# Designing a minibinder against TsaE

The target is the tRNA threonylcarbamoyladenosine biosynthesis protein TsaE.

Target sequence: MEIRFMLDGIQEAARQFWQAGDGAKVFAFHGAMGAGKTTFIHALCAVKGVTSTVGSPTFSIINEYVWPGGSMFHIDLYRLKGEEEAIQAGVEDCLYSGNICLVEWPERAEGIFPDGTVPVFISAIDPQTRVLRIGDK

Starting binder: SPEFEKKLRSLLAFVIRMVGPESGQEYTFLELLALKFNYFLENARAEYPSASPSNKEKRVKFLERRISEFPEEHRPAVRRQLEEVT

Folding the sequences together gives this model.
């Protein structure tokens, strides 16, 4: 599935993302630095009714948010060297908790993801336009 | 240590949110580990009969890593609980 959007349409793209997600809980976000992964993840959280009261995810591995459906985890693996560091940080507990997990830089710990993890690919066509691919490239 | 305190805070937050034990009760580190493990064990018990072979393997590996969080003297009893599910 593919979603093309301009940055001012990011909230509608986030709504389309959730409508396409059918029971999946763990989403692995692939994309280059600056492709807009963190920005899109924040839009996904906002659409679910989450309000962040915790600091920027760029300084934390795991950020937990509360929404009407329970907890939602934003996990950024960028600074980690491998799956052992992710395990020691408690990432697996999130992935197996039954809560939504939105994971950046999944290639840093590929072996810890449960089956049914949905890969999401985000790329920039130009400074204003993004393409999101859900499920496969 | 700062690392242990961080692990303890994360464990407590998880147990309070996901398990929902009695508020105001003090829990030892071991009791918190047991509550967390039981939460994951019950999830696995519900899903294991219908899980694919690959999912079964990944869930067992995940639970085995959680057993390693326990002091060594407690691991055999905790492993027996896993074996009863699988």
């Amino acid at each position: 599935m593919e979603i093309r959007f301009m940055l001012d349409g990011i909230q509608e793209a986030a709504r389309q993302f959730w409508q396409a997600g059918d029971g999946a809980k763990v989403f692995a976000f692939h994309g280059a630095m600056g492709a807009g992964k963190t920005t899109f993840i924040h839009a996904l959280c906002a659409v679910k009714g989450v309000t962040s009261t915790v600091g920027s995810p760029t300084f934390s591995i795991i950020n937990e948010y509360v929404w009407p459906g329970g907890s939602m985890f934003h996990i950024d693996l960028y600074r980690l060297k491998g799956e052992e560091e992710a395990i020691q940080a408690g990432v697996e507990d999130c992935l197996y908790s039954g809560n939504i997990c939105l994971v950046e830089w999944p290639e840093r710990a590929e072996g810890i993801f449960p089956d049914g993890t949905v890969p999401v690919f985000i790329s920039a066509i130009d400074p204003q336009t993004r393409v999101l691919r859900i499920g496969d490239k | 240590s700062p690392e242990f305190e961080k692990k303890l805070r994360s464990l407590l937050a998880f147990v309070i949110r996901m398990v929902g034990p009695e508020s105001g009760q003090e829990y030892t580190f071991l009791e918190l580990l047991a509550l967390k493990f039981n939460y994951f064990l019950e999830n696995a018990r519900a899903e294991y009969p219908s899980a694919s072979p690959s999912n079964k393997e990944k869930r067992v590996k995940f639970l085995e890593r959680r057993i390693s969080e326990f002091p060594e003297e407690h691991r055999p009893a905790v492993r027996r609980q896993l074996e009863e599910v699988t």

No experiment stands behind the structures or binding outcomes described here; all are computed predictions.

## Around target D93 and Y96

Round 1 tried F40→M, and the predicted complex seemed far more loosely bound. On binder helix 2, F40 had rested against D93 and Y96 of a target helix. The variant could not be placed reliably, perhaps because a flexible methionine lacked the support of a flat ring. The starting binder remained the working design.

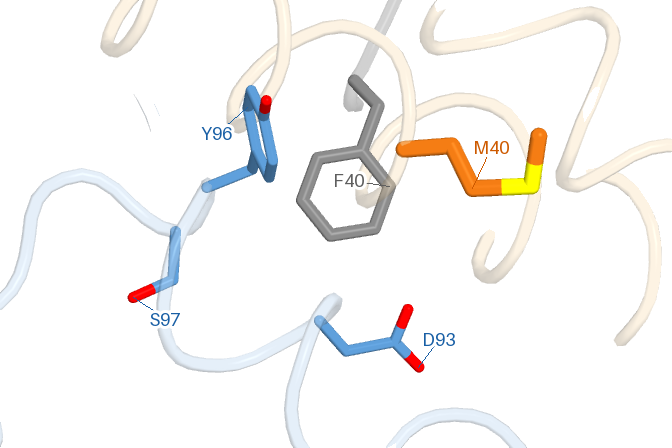
F40→M is overlaid on the earlier pose near D93, Y96 and S97, with the old side chain gray, the new one orange and target residues blue. Only one of the repeated predictions is pictured each time, with dashes for its possible hydrogen bonds; the text counts only contacts that most of the models share.

In round 2, predicted affinity following S52→D + R66→W turned out much lower. The binder's loop residue S52 had only grazed target D115, while R66 on helix 3 had formed salt bridges with target E92 and D93. No dependable pose emerged. Either adding an acid near an acid or losing those bridges could have been responsible.

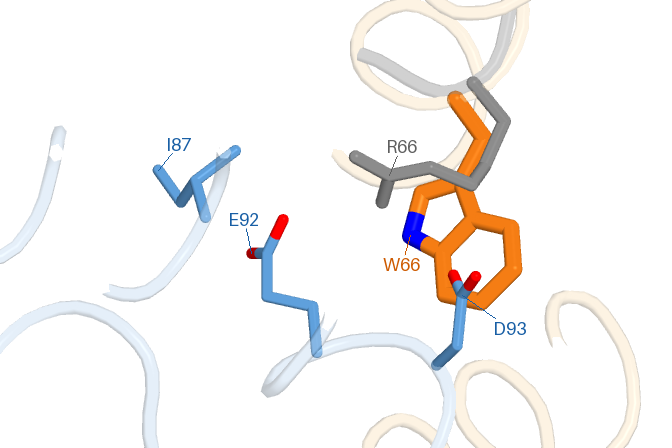
R66→W is overlaid on the earlier pose beside target I87, E92 and D93.

Following F40→H in round 3, the binder was predicted to bind more strongly. Histidine still lay against target D93 and now also formed a hydrogen bond with it. A compact ring that can donate a hydrogen bond probably suited this acidic neighbor better than a nonpolar one. This variant became the working design.

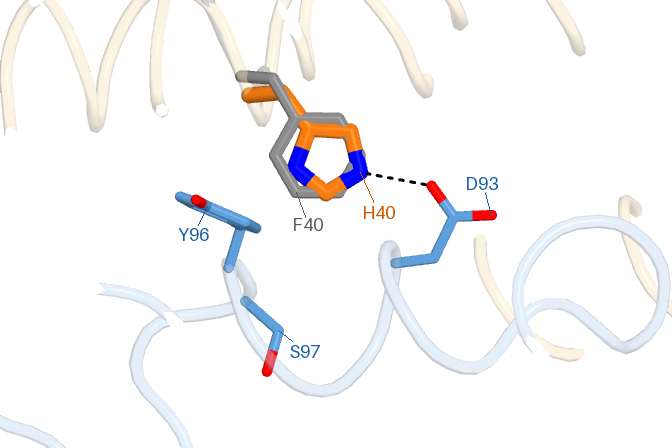
F40→H is shown with target D93, Y96 and S97.

Introduced in round 4, F62→W severely impaired predicted binding. F62, on binder helix 3, had nestled against target E92, D93 and Y96. Tryptophan left the binding arrangement uncertain, suggesting that its larger ring system fitted this spot poorly.

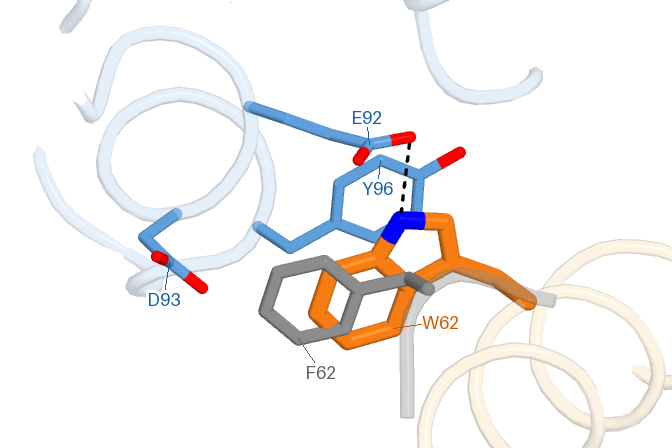
F62→W is shown with target E92, D93 and Y96.

## The flanking contacts and binder position 62

For R17→E + K58→R in round 5, the computed verdict was unfavorable. On binder helix 1, R17 had formed a salt bridge with E64 of a target strand, and glutamate put like charges together there. On helix 3, arginine preserved the contacts of K58: a hydrogen bond to the backbone of target F113, packing against P114 and D115, and a salt bridge with D115. The charge reversal was therefore the likelier cause, though it was not tested alone.

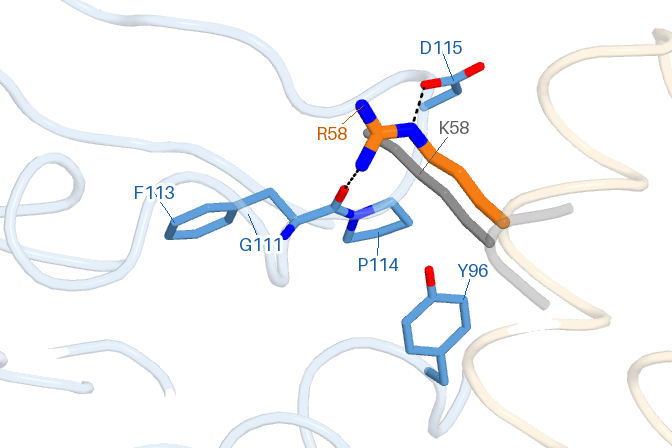
K58→R is shown with target Y96, F113, P114 and D115.

In round 6, modelled binding strength for M18→R + K36→M seemed far lower than for the working design. M18 on binder helix 1 had touched target F73 and N99, and K36 on helix 2 had formed a salt bridge with target D93. The pair put a charge where a nonpolar side chain had packed and removed one that had a partner. With no trustworthy pose, their effects could not be separated.

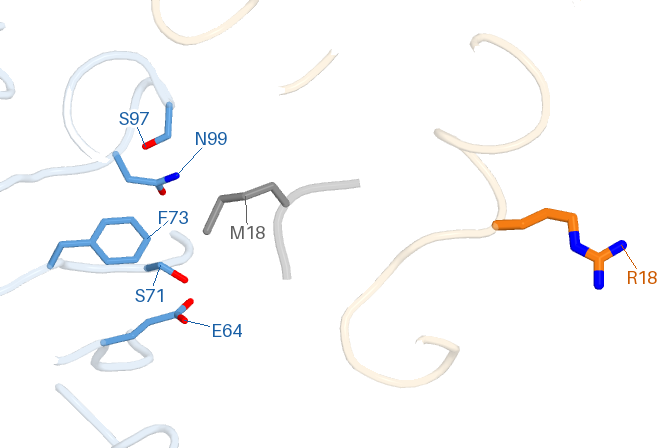
M18→R is overlaid on the earlier pose near target E64, S71, F73, S97 and N99.

With F62→Q in round 7, the modelled complex seemed much more loosely bound. Glutamine still reached target E92 and Y96 but no longer touched D93. A narrow, polar side chain probably could not replace the broad nonpolar face of the ring.

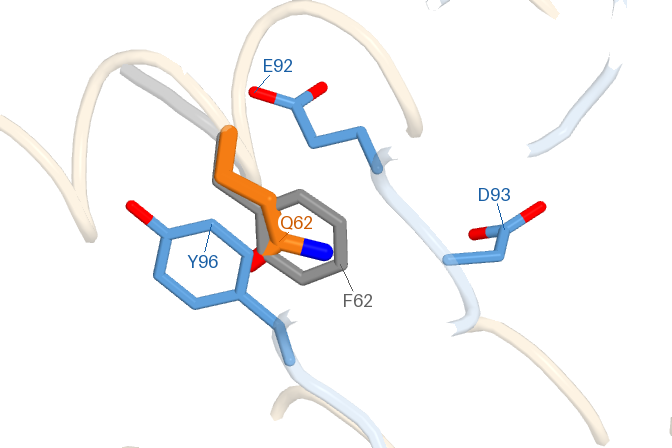
F62→Q is shown with target E92, D93 and Y96.

Computed affinity following N55→E + F62→Y, in round 8, turned out far lower. On binder helix 3, position 55 kept its packing and backbone hydrogen bond with target D115, but now brought a negative charge close to it. Tyrosine lay against target E92 and Y96 and traded packing on D93 for a hydrogen bond. Either replacement could have been costly.

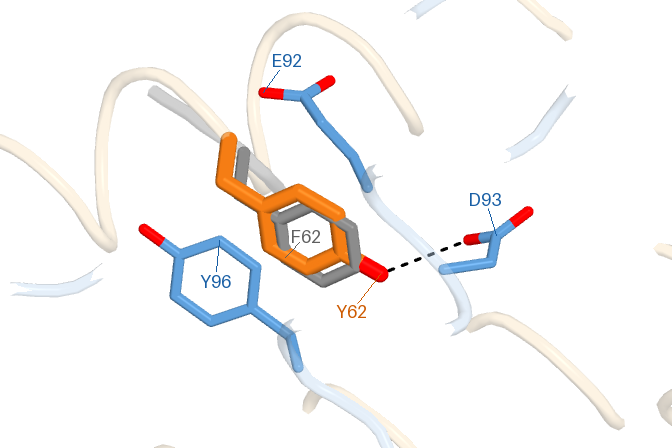
F62→Y, from the paired variant, is shown with target E92, D93 and Y96.

Following F62→Y alone in round 9, the binder was expected to bind much more weakly. Its pose was unreliable this time, so the added hydroxyl was enough to cause a large predicted loss without N55→E. Together with tryptophan and glutamine, this suggested that the site against target E92, D93 and Y96 needed both the size and the nonpolar character of phenylalanine.

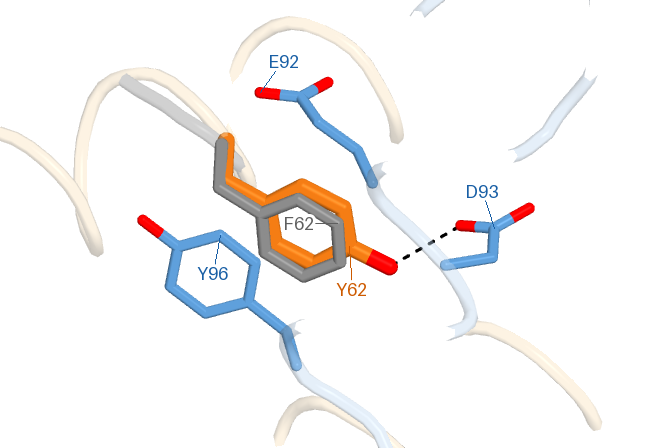
The single replacement F62→Y is shown with target E92, D93 and Y96.

## The charged side chains

Introduced in round 10, F14→R + R17→K impaired predicted binding. On binder helix 1, F14 had lain against target D93. Its arginine replacement instead formed a salt bridge with target E64, while lysine at 17 made no lasting contact. The bridge had in effect moved to another position, which apparently did not make up for the lost packing of both original residues.

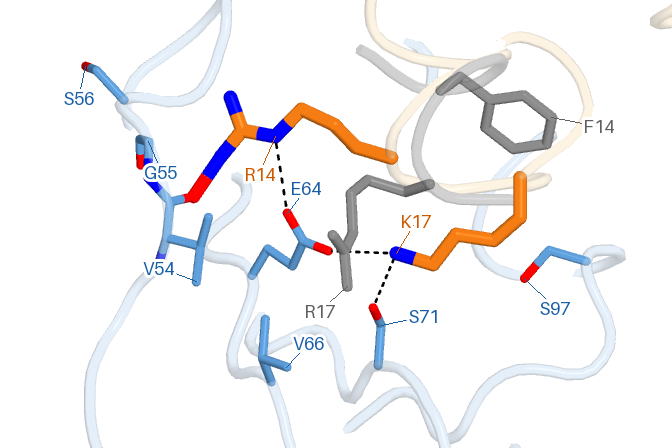
F14→R + R17→K is shown with target residues including V54, E64, V66 and S97.

For R59→Y + R66→Y in round 11, the computed verdict was strongly unfavorable. On binder helix 3, tyrosine at 59 leaned on target Y96 as arginine had. Tyrosine at 66 offered a hydrogen bond to target D93 in place of salt bridges to E92 and D93. Binder S52 gained a hydrogen bond to target D115, and binder E69 no longer sat close to the like-charged D93. The lost bridges plausibly outweighed those gains, although neither replacement was isolated.

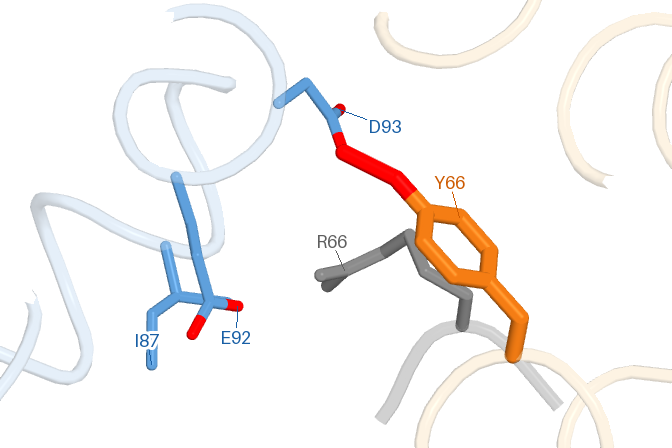
R66→Y is shown with target I87, E92 and D93.

In round 12, predicted binding strength for R65→W seemed far below that of the working design. R65, on binder helix 3, had touched target I87 and formed a salt bridge with E92. Tryptophan kept only the I87 contact, suggesting that the charge pairing mattered more than nonpolar bulk.

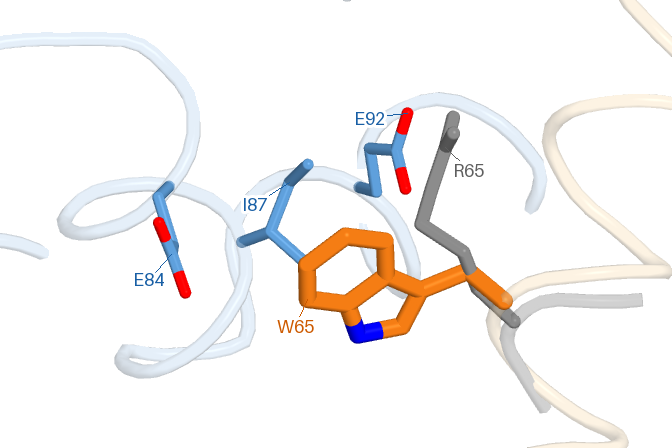
R65→W is shown with target E84, I87 and E92.

With K58→N in round 13, the predicted complex seemed more loosely bound. The shorter, neutral asparagine formed a hydrogen bond with target D115, but gave up the salt bridge, the packing and the bond to the F113 backbone. Binder N55 also lost its backbone bond to D115, and binder R65 left target I87. New contacts from binder K7 to target Q88 and binder S10 to the backbone of target A89 did not compensate. Both reach and charge seemed to matter at this target loop.

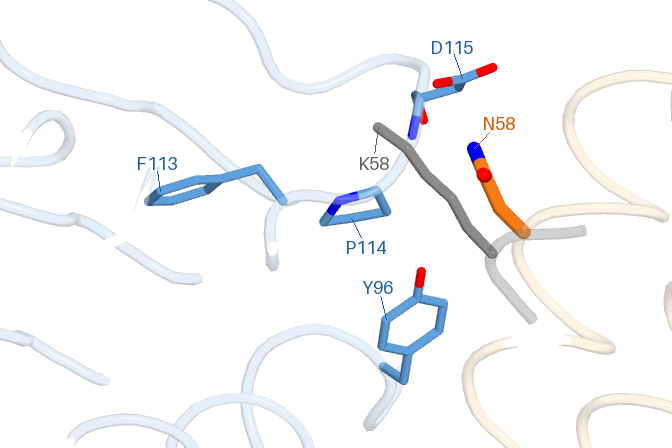
K58→N is shown with target Y96, F113, P114 and D115.

Modelled affinity following K36→Q + H40→Y, in round 14, turned out much lower. Both helix 2 residues had engaged target D93, lysine through a salt bridge and histidine through a hydrogen bond. The variant had no convincing pose, and the lost charge, the larger ring or both might have been responsible.

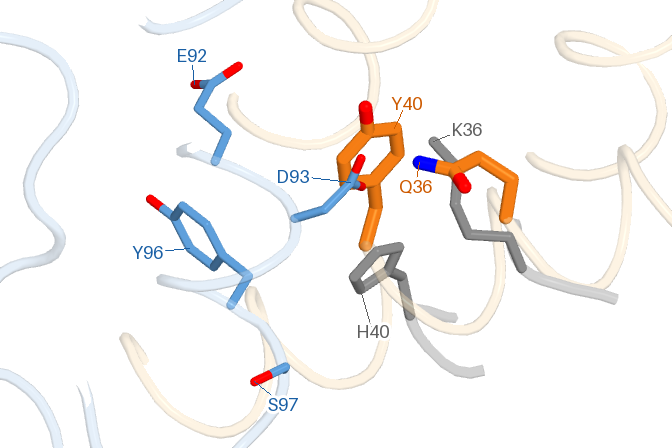
H40→Y + K36→Q is overlaid on the earlier pose near target E92, D93, Y96 and S97.

## Beside the loops at target P57 and D115

Following S10→V + N55→Q in round 15, the binder was predicted to bind more strongly. S10 on binder helix 1 had made no lasting contact, whereas valine settled against target P57. Glutamine kept the packing and backbone hydrogen bond that asparagine had made with target D115, and binder R65 lost its contact with target I87. The new nonpolar contact was a plausible source of the gain, though neither replacement was tested alone. Both were carried into the working design.

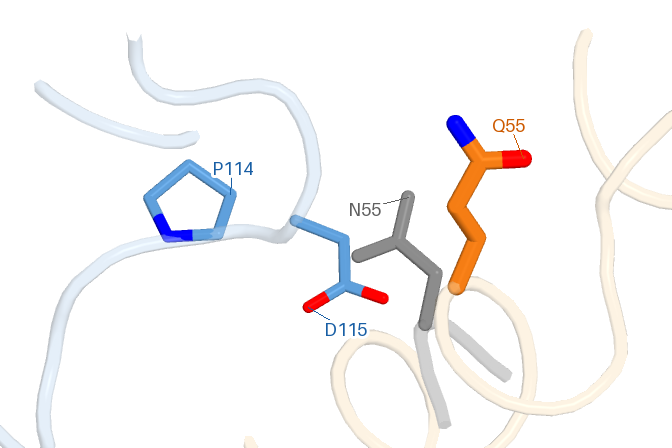
N55→Q is shown with target P114 and D115.

Introduced in round 16, R9→L + R65→E greatly impaired predicted binding. R9 on binder helix 1 had only brushed target P57, while R65 had paired with target E92. No reliable pose was found. Placing an acid opposite E92 was the likelier cause, in keeping with round 12, but leucine might have contributed.

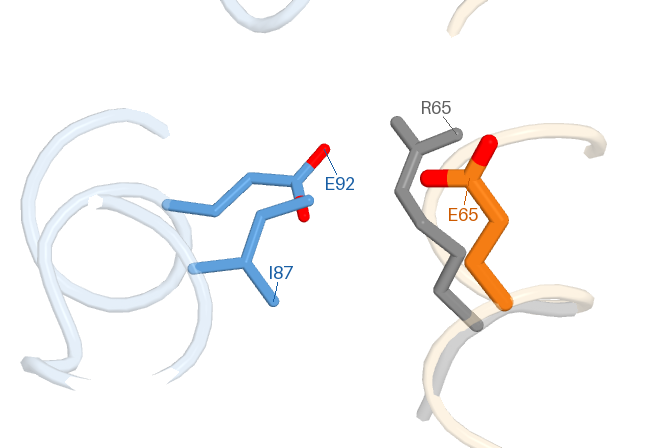
R65→E is overlaid on the earlier pose near target I87 and E92.

For K6→A + G20→I in round 17, the computed verdict was unfavorable. Neither binder position, 6 on helix 1 or 20 in a loop, held a steady target contact before or after. Binder A13 gained contact with target P57, while binder R66 lost its salt bridge to target D93. The contacts offered no direct explanation, though replacing a loop glycine might have strained the binder.

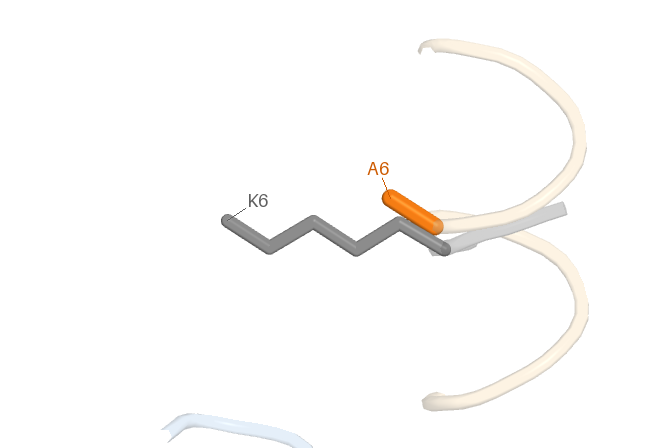
K6→A is shown with no target residue close enough to be drawn.

## What TsaE asks of a binder

The best design came from round 15 and carried S10→V + F40→H + N55→Q. It had a confidently modelled interface and was predicted to bind far better than the starting binder.

Final binder: SPEFEKKLRVLLAFVIRMVGPESGQEYTFLELLALKFNYHLENARAEYPSASPSQKEKRVKFLERRISEFPEEHRPAVRRQLEEVT

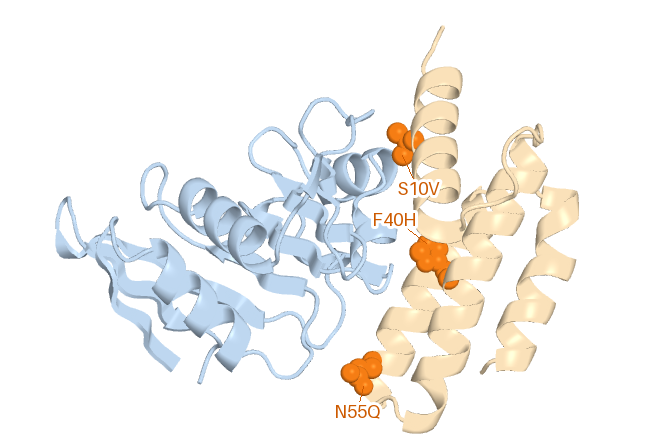
The final complex is shown with the target pale blue, the binder pale orange and side chains that differ from the start as orange spheres.

The predictions favored a binder centered on the target helix bearing E92, D93 and Y96. That meant phenylalanine at binder position 62, histidine at 40, and positive partners for the two acids in K36, R65 and R66. Binder F14, Y39 and R59 added contacts around this center.

On the flanks, the predictions favored a long, positive side chain at 58 for the target's F113–D115 loop, with neutral glutamine at 55. They also favored arginine at 17 opposite target E64, and nonpolar V10 and M18 against target P57 and F73. Support for positions 10, 17, 18, 36, 55 and 66 came only from paired replacements and was less certain.

The changes to avoid, by these predictions, were acids facing target acids, neutral residues in place of salt-bridging ones, methionine at 40, and larger or more polar substitutes for F62.